The target was a DUF2267 domain-containing protein from Hyphomicrobiales.

Target sequence: MDELVTRLSTAAHIDAARATAAVKAILVFLDKEAPTDAVGDLMDALPGSRQALFDAKAENGEPEGFAGFGAMAAYHALTAVGLSGSEVQIVTKELLAHAREKAGEETVGRIVGSIPGLEAFI

Starting nanobody, numbered sequentially along the chain: QVQLQESGGGLVQPGGSLRLSCAASGSLEDFLFIGWYRQAPGKQRELVAAIYLDDRTEYADSVKGRFTISRDNAKNTVYLQMNSLKPEDTAVYYCTAVDREEFDLYWGQGTQVTVSS

In silico complex, binder last:
């Protein structure tokens, strides 16, 4: 988690609090929209991610309004934490790159392929 | 700048149909996704339907089976076919899109749909 937060903060020129909120929002999104086994494999490869997901759910309860809306839901989840369009683009790109490095192309490919529109973020 | 222009709204009786159109000033392939939102008086804006570059579509539960989103890339136009309309579908309907390059969100001006006997 700290490595990922630092990577996002550096790439998008956002503070650590905003980067942490973005990671939490994406984890909640993936937990709801992606295949359970693929998300499990991703979180196994990202130290601290399961705790961050647990914390995010405790803070916000269940996300609402965008369930089943694929990449559109991810876009709105990230703008809701205060990211601009260009920051969403950078954060999403860097997060997926980090996930590929840590969890491998197969795991990330299963996640990206399962969510309508998410491959256009790459 | 991208321009989105809606048309096709109007007054219709319950059980009726309308087709909304959203004409874009450029290629539809320039967008990550295109969607329709609606806003009834005194309510929050809600997402109704979305279409993605790979033609996959998604719908709010309240409209599933009644509404169909589609696109015609040759005409740079997205459609929302609304069937079996109910009074609770009364709202201003907005076309929205997010561009691929800057991830900027664009809105149309909105078109009124009124479902009343």
């Amino acid at each position: 988690m700290d490595e990922l937060v630092t990577r996002l903060s550096t790439a998008a020129h956002i503070d650590a609090a905003r980067a942490t909120a973005a990671v939490k929002a994406i984890l909640v999104f993936l937990d709801k929209e992606a295949p359970t086994d693929a998300v499990g494999d991703l979180m196994d490869a990202l130290p601290g991610s399961r705790q961050a997901l647990f914390d995010a759910k405790a803070e916000n309860g269940e996300p609402e309004g965008f369930a089943g809306f694929g990449a559109m839901a991810a876009y709105h989840a990230l703008t809701a934490v205060g990211l601009s369009g260009s920051e969403v683009q950078i954060v999403t790109k860097e997060l997926l790159a980090h996930a590929r490095e840590k969890a491998g192309e197969e795991t990330v490919g299963r996640i990206v392929g399962s969510i309508p529109g998410l491959e256009a973020f790459i | 700048q991208v321009q989105l222009q809606e048309s096709g709204g109007g007054l219709v009786q319950p059980g009726g149909s309308l087709r909304l159109s959203c004409a874009a000033s450029g290629s539809l392939e320039d967008f990550l996704f295109i969607g329709w939102y609606r806003q009834a008086p005194g309510k929050q804006r809600e997402l109704v339907a979305a279409i993605y570059l790979d033609d996959r579509t998604e719908y709010a539960d309240s409209v599933k089976g009644r509404f169909t989103i589609s696109r015609d890339n040759a005409k740079n136009t997205v459609y929302l076919q609304m069937n079996s309309l109910k009074p609770e579908d009364t709202a201003v309907y907005y076309c929205t899109a997010v561009d691929r390059e800057e991830f900027d969100l664009y809105w149309g001006q909105g078109t009124q749909v009124t479902v009343s006997s």

All structures and outcomes were computed, and none was confirmed by experiment.

## Candidate 1: positions 58 and 102

Together, p.Glu58Asp in CDR2 and p.Glu102Asn in CDR3 increased predicted affinity, and this candidate became the reference, the design on which further replacements were made. The shorter Asp58 stayed against target Gly68 and Phe69 but gave up Pro116 and a hydrogen bond to the Gly70 backbone. Asn102, like the glutamate, only grazed the target. Elsewhere, binder Phe33 reached target Phe121, and a repulsion between binder Asp54 and target Glu119 disappeared. Those indirect changes may have helped, but neither replacement could be credited alone.

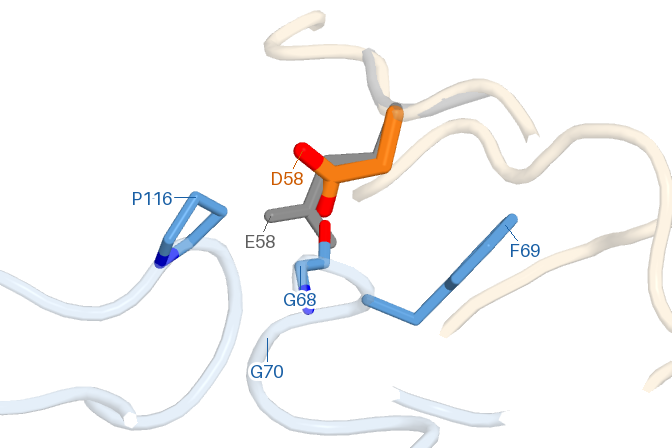
The p.Glu58Asp replacement beside target Gly68, Phe69, Gly70 and Pro116, with the old side chain gray, the new one orange and the target blue. Here and below, any dashes link polar atoms that lie close in one sampled model; only those that persist from model to model count as bonds in the text.

## Candidate 2: positions 32 and 104

Predicted affinity increased with p.Leu32Ala in CDR1 and p.Asp104Asn in CDR3, and both were carried forward. Leu32 had rested on target Ala120 and Phe121, whereas alanine just brushed Ala120. The neighboring Phe33 now reached target Ala71, Gly117 and Ala120, so the smaller residue may have made room for the ring. Position 104 remained marginal to target Tyr75, though losing its charge could also have contributed.

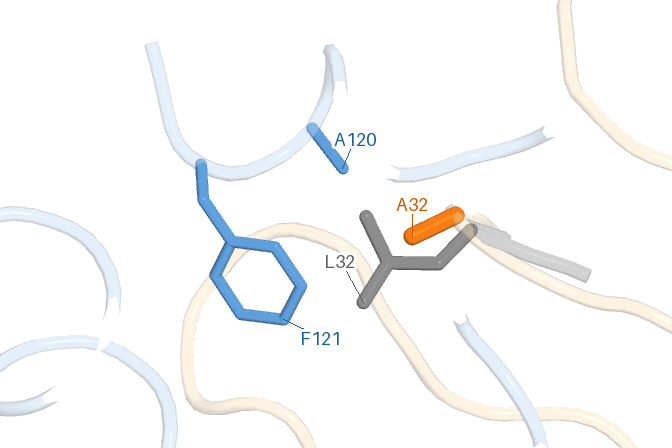
The p.Leu32Ala replacement near target Ala120 and Phe121.

## Candidate 3: position 56

With p.Arg56Thr in CDR2, predicted affinity decreased sharply, so the reference stood. Arginine had hydrogen-bonded to the target Gly113 backbone, lain against Pro116 and formed a salt bridge with Glu119. Threonine kept only the Pro116 contact, presumably lacking the reach and charge for the others.

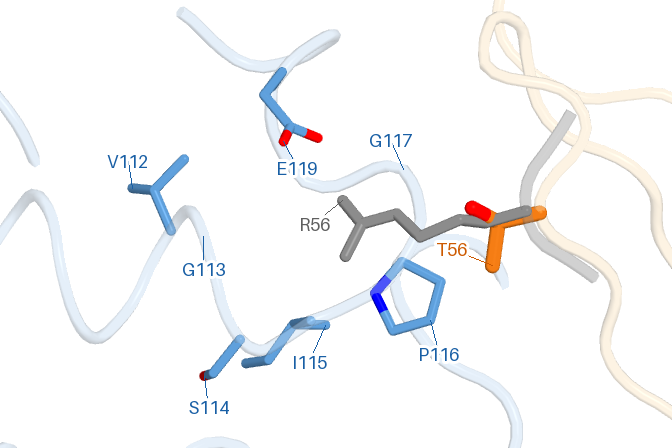
The p.Arg56Thr replacement beside target Gly113, Pro116 and Glu119.

## Candidate 4: position 98

The CDR3 replacement p.Val98Ile left predicted affinity essentially unchanged and was not kept. Both side chains leaned on target Tyr75. The extra methyl group found no new partner, while binder Phe33 and Tyr37 lost some packing.

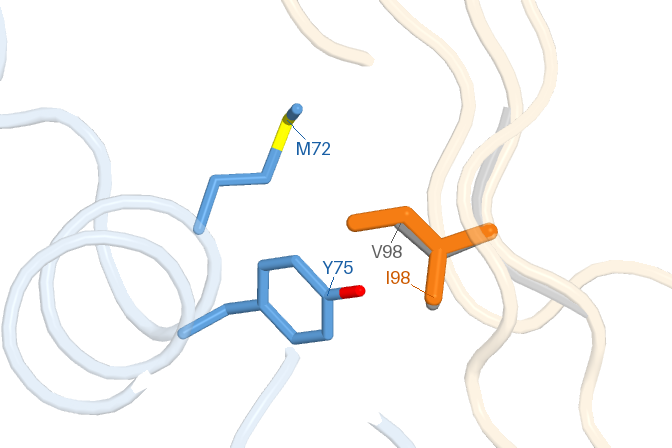
The p.Val98Ile replacement near target Met72 and Tyr75.

## Candidate 5: position 33

A large decrease in predicted affinity followed p.Phe33Glu in CDR1, which was discarded. The ring had sat among target Ala71, Met72, Tyr75, Gly117, Ala120 and Phe121. Glutamate hydrogen-bonded to the backbone of Ala71 and Met72 but packed only against Met72, and the nanobody shifted. Those bonds probably could not repay the cost of putting a charge in a hydrophobic patch.

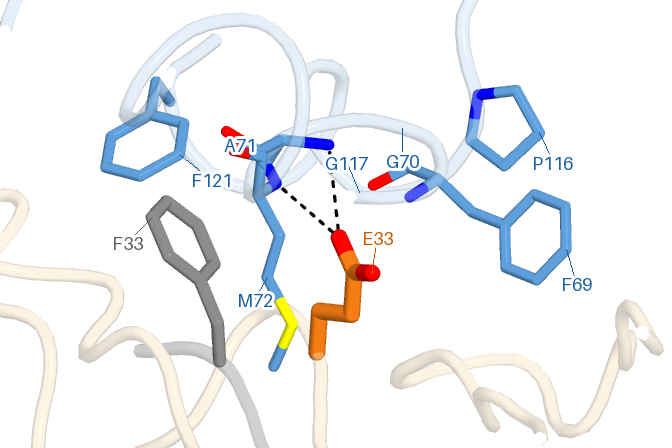
The p.Phe33Glu replacement among target Ala71, Met72, Gly117 and Phe121.

## Candidate 6: position 54

Introducing p.Asp54Tyr in CDR2 increased predicted affinity and gave a new reference. In the previous reference, Asp54 again lay close to the like charge of target Glu119. Tyrosine packed against that glutamate instead, plausibly turning a repulsion into a useful contact. The framework also settled differently, with binder Gln44 meeting target Gly65 and binder Leu47 forming a backbone hydrogen bond with target Ala67.

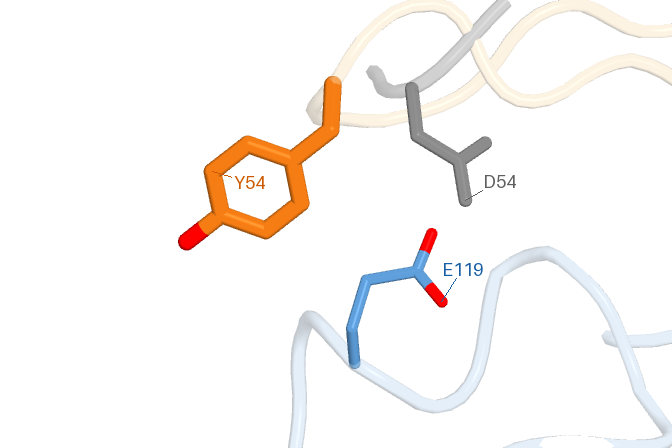
The p.Asp54Tyr replacement next to target Glu119.

## Candidate 7: positions 52 and 100

Combining p.Tyr52Trp in CDR2 with p.Arg100Thr in CDR3 decreased predicted affinity, and neither was retained. Tryptophan kept the tyrosine's contacts with target Ala71, Met72, Pro116 and Gly117 and added Phe121. However, binder Phe33 lost Ala71, Gly117 and Phe121, suggesting that the two rings competed for space. Thr100 also lacked the backbone hydrogen bond that Arg100 had made to target Gln89, so either replacement could have been responsible.

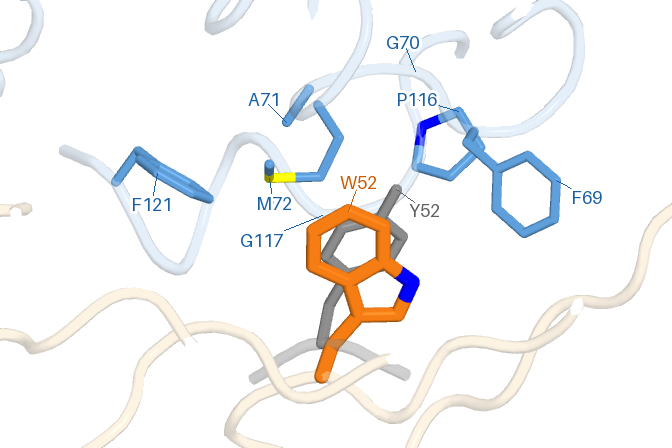
The p.Tyr52Trp replacement among target Ala71, Met72, Pro116, Gly117 and Phe121.

## Candidate 8: positions 29 and 101

Predicted affinity held steady with p.Glu29Ser in CDR1 and p.Glu101Ala in CDR3, and the reference stayed. Position 29 had no stable target contact as either residue, and position 101 only skimmed target Gln89. Both charges seemed dispensable.

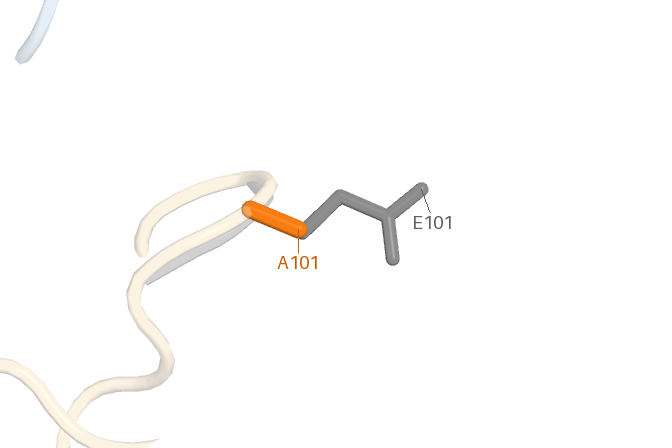
The p.Glu101Ala replacement, with no target residue close enough to draw.

## Candidate 9: positions 56 and 103

The pairing of p.Arg56Asn in CDR2 and p.Phe103Val in CDR3 decreased predicted affinity steeply and was dropped. No reliable binding arrangement emerged, so the new contacts could not be read. The pair removed both the arginine that bridged to target Glu119 and a ring that had packed against target Tyr75, Gly85, Gln89 and Phe121, probably weakening two anchors at once.

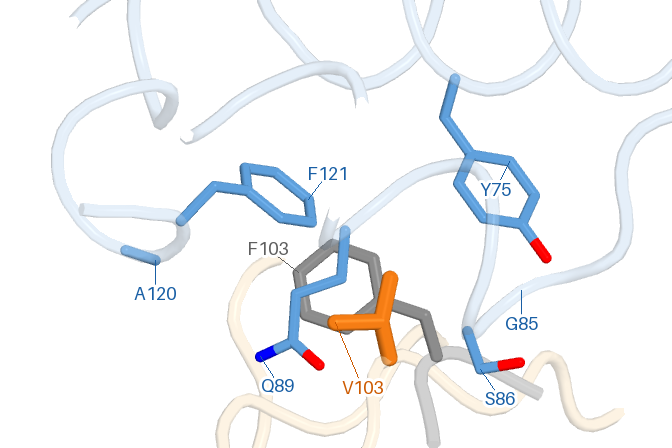
The p.Phe103Val replacement near target Tyr75, Gly85, Gln89 and Phe121.

## Candidate 10: positions 33 and 101

Making p.Phe33Met together with p.Glu101Ala had no appreciable effect on predicted affinity, and the reference was kept. Methionine held target Ala71, Met72 and Phe121, gaining Tyr75 while losing Gly117 and Ala120. Ala101 made a backbone hydrogen bond to target Gln89. Set beside the glutamate result, this suggested that position 33 needed hydrophobic bulk more than aromaticity.

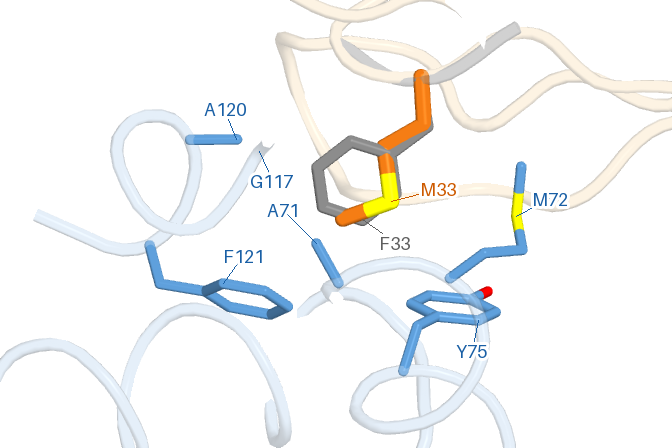
The p.Phe33Met replacement among target Ala71, Met72, Tyr75 and Phe121.

## Candidate 11: positions 53 and 59

Two CDR2 replacements, p.Leu53Ile and p.Tyr59Ser, decreased predicted affinity and were set aside. Leu53 had covered target Glu119 and Ala120, but isoleucine, which branches nearer the backbone, reached only Glu119. Position 59 stayed at the fringe of target Phe69. Framework contacts with target Gly65, Ala67 and Gly68 also lapsed, and the cause could not be assigned to one replacement.

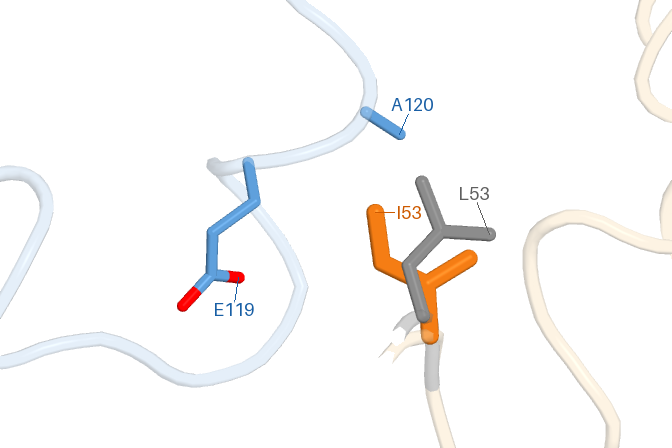
The p.Leu53Ile replacement beside target Glu119 and Ala120.

## Candidate 12: positions 52 and 59

Predicted affinity decreased greatly with p.Tyr52Arg and p.Tyr59Ile, leaving the reference in place. The nanobody could not be positioned with confidence. Tyr59 had hardly met the target, so the likelier cause was exchanging the Tyr52 ring for a flexible, charged chain on the nonpolar surface around target Met72 and Pro116.

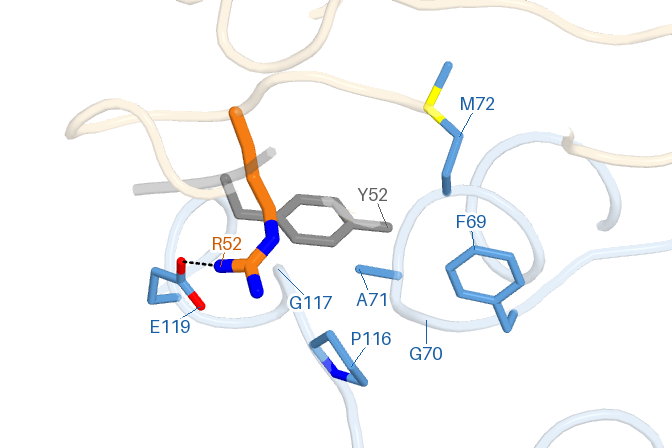
The p.Tyr52Arg replacement near target Ala71, Met72, Pro116 and Gly117.

## Candidate 13: position 101

On its own, p.Glu101Thr left predicted affinity about level and was not adopted. Threonine, like glutamate, made only glancing contact with target Gln89, consistent with a side chain that contributed little.

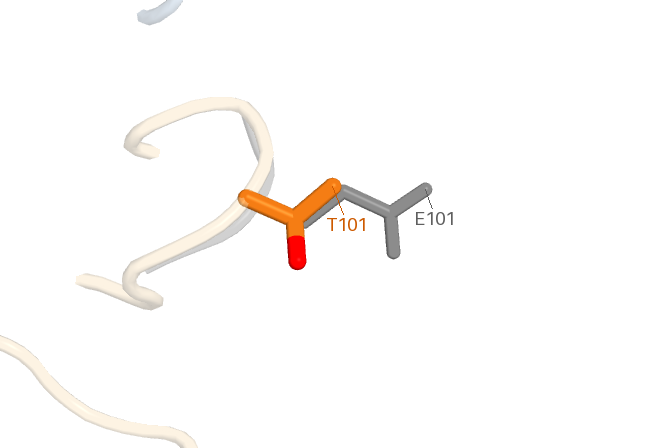
The p.Glu101Thr replacement, with no target residue near enough to show.

## Candidate 14: positions 52 and 100

The replacements p.Tyr52His and p.Arg100Asn brought a large decrease in predicted affinity and went no further. Histidine kept target Pro116 and Gly117 but lost Ala71 and Met72, while Asn100 preserved the backbone hydrogen bond to target Gln89. That pointed to the smaller, more polar ring failing to span the site, although it was not tested alone.

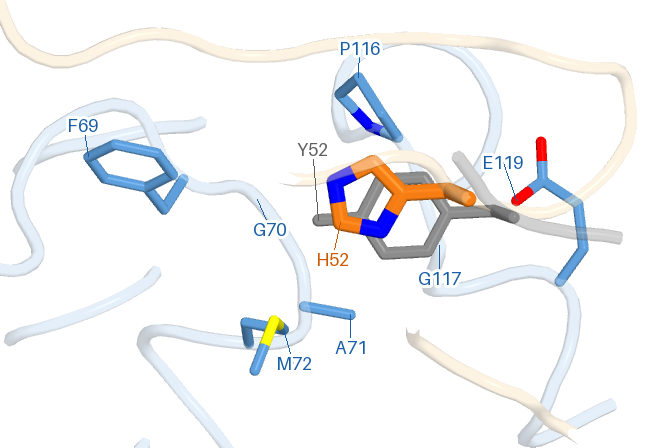
The p.Tyr52His replacement near target Ala71, Met72, Pro116 and Gly117.

## Candidate 15: position 56

Tried on the reference that now carried Tyr54, p.Arg56Thr again decreased predicted affinity sharply and was rejected. The bonds to target Gly113 and Glu119 vanished, and threonine scarcely reached Pro116 and Gly117. The packing of Tyr54 on Glu119 apparently could not stand in for the arginine.

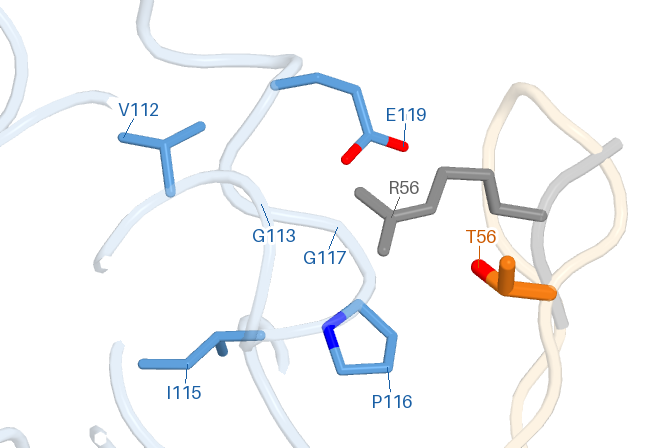
The p.Arg56Thr replacement near target Gly113, Pro116, Gly117 and Glu119.

## Candidate 16: position 103

Predicted affinity decreased heavily with p.Phe103Ala, so phenylalanine stayed. Alanine retained the backbone hydrogen bond to target Tyr75 and the contact with Gly85, but no longer packed against Tyr75, Gln89 or Phe121. This single replacement implied that the ring supplied much of the position's value.

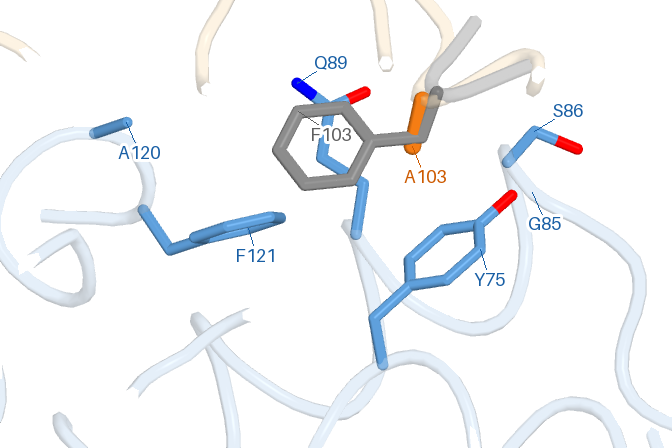
The p.Phe103Ala replacement among target Tyr75, Gly85, Gln89 and Phe121.

## Candidate 17: positions 102 and 103

In CDR3, p.Asn102Tyr with p.Phe103Leu produced a large decrease in predicted affinity, and neither was carried forward. Tyr102 kept the backbone hydrogen bond that Asn102 had made to target Ser86. Leu103 contacted target Gly85, Val88, Gln89 and Phe121 but, like alanine, lost the packing on Tyr75. Aromatic contact there may have mattered, though a cost from Tyr102 could not be excluded.

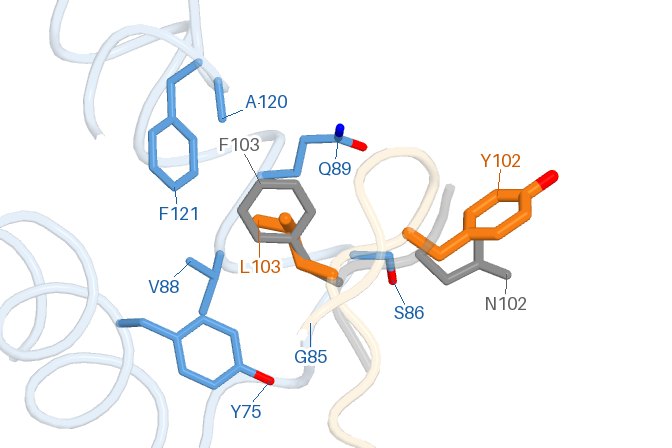
The p.Phe103Leu and p.Asn102Tyr replacements near target Tyr75, Ser86, Gln89 and Phe121.

## Candidate 18: positions 58 and 105

With p.Asp58Val in CDR2 and p.Leu105Gln in CDR3, predicted affinity decreased and the reference stood. Valine kept target Phe69 and Pro116 and added Gly68, while glutamine, like leucine, lay against target Tyr75. These contacts did not explain the decrease. The polar glutamine may have suited the ring less well, and framework contacts with target Gly65, Ala67 and Gly68 were also lost.

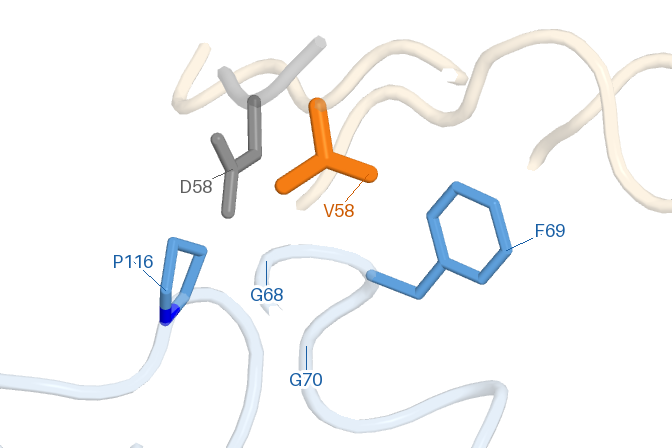
The p.Asp58Val replacement beside target Gly68, Phe69 and Pro116.

## The design and its target

Candidate 6 was the best overall, with a confidently modelled interface and a large increase in predicted affinity over the start. It carried p.Leu32Ala, p.Asp54Tyr, p.Glu58Asp, p.Glu102Asn and p.Asp104Asn.

Final sequence: QVQLQESGGGLVQPGGSLRLSCAASGSLEDFAFIGWYRQAPGKQRELVAAIYLYDRTDYADSVKGRFTISRDNAKNTVYLQMNSLKPEDTAVYYCTAVDRENFNLYWGQGTQVTVSS

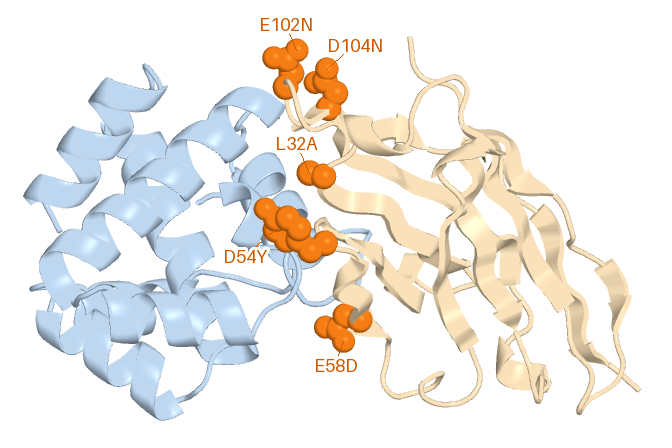
The final complex, with the target pale blue, the binder pale orange and side chains that differ from the start as orange spheres.

The predictions favored a hydrophobic center built on three binder positions. Position 33 needed nonpolar bulk, phenylalanine or methionine, against target Ala71, Met72 and Phe121. Position 52 did best as tyrosine, spanning target Met72 and Pro116, and position 103 as phenylalanine, between target Tyr75 and Phe121. Beside them, target Glu119 was best met by Arg56 and an uncharged Tyr54. Binder Leu53 and Leu105 added packing, and the framework held the target loop from Gly65 to Phe69.

Binder positions 29 and 101 tolerated the replacements tried, as did position 98, and a small residue at 32 may have helped Phe33. The predictions argued against charge in the hydrophobic center, an acid next to target Glu119, shortening binder Arg56 or Phe103, and probably any ring at position 52 large enough to crowd Phe33.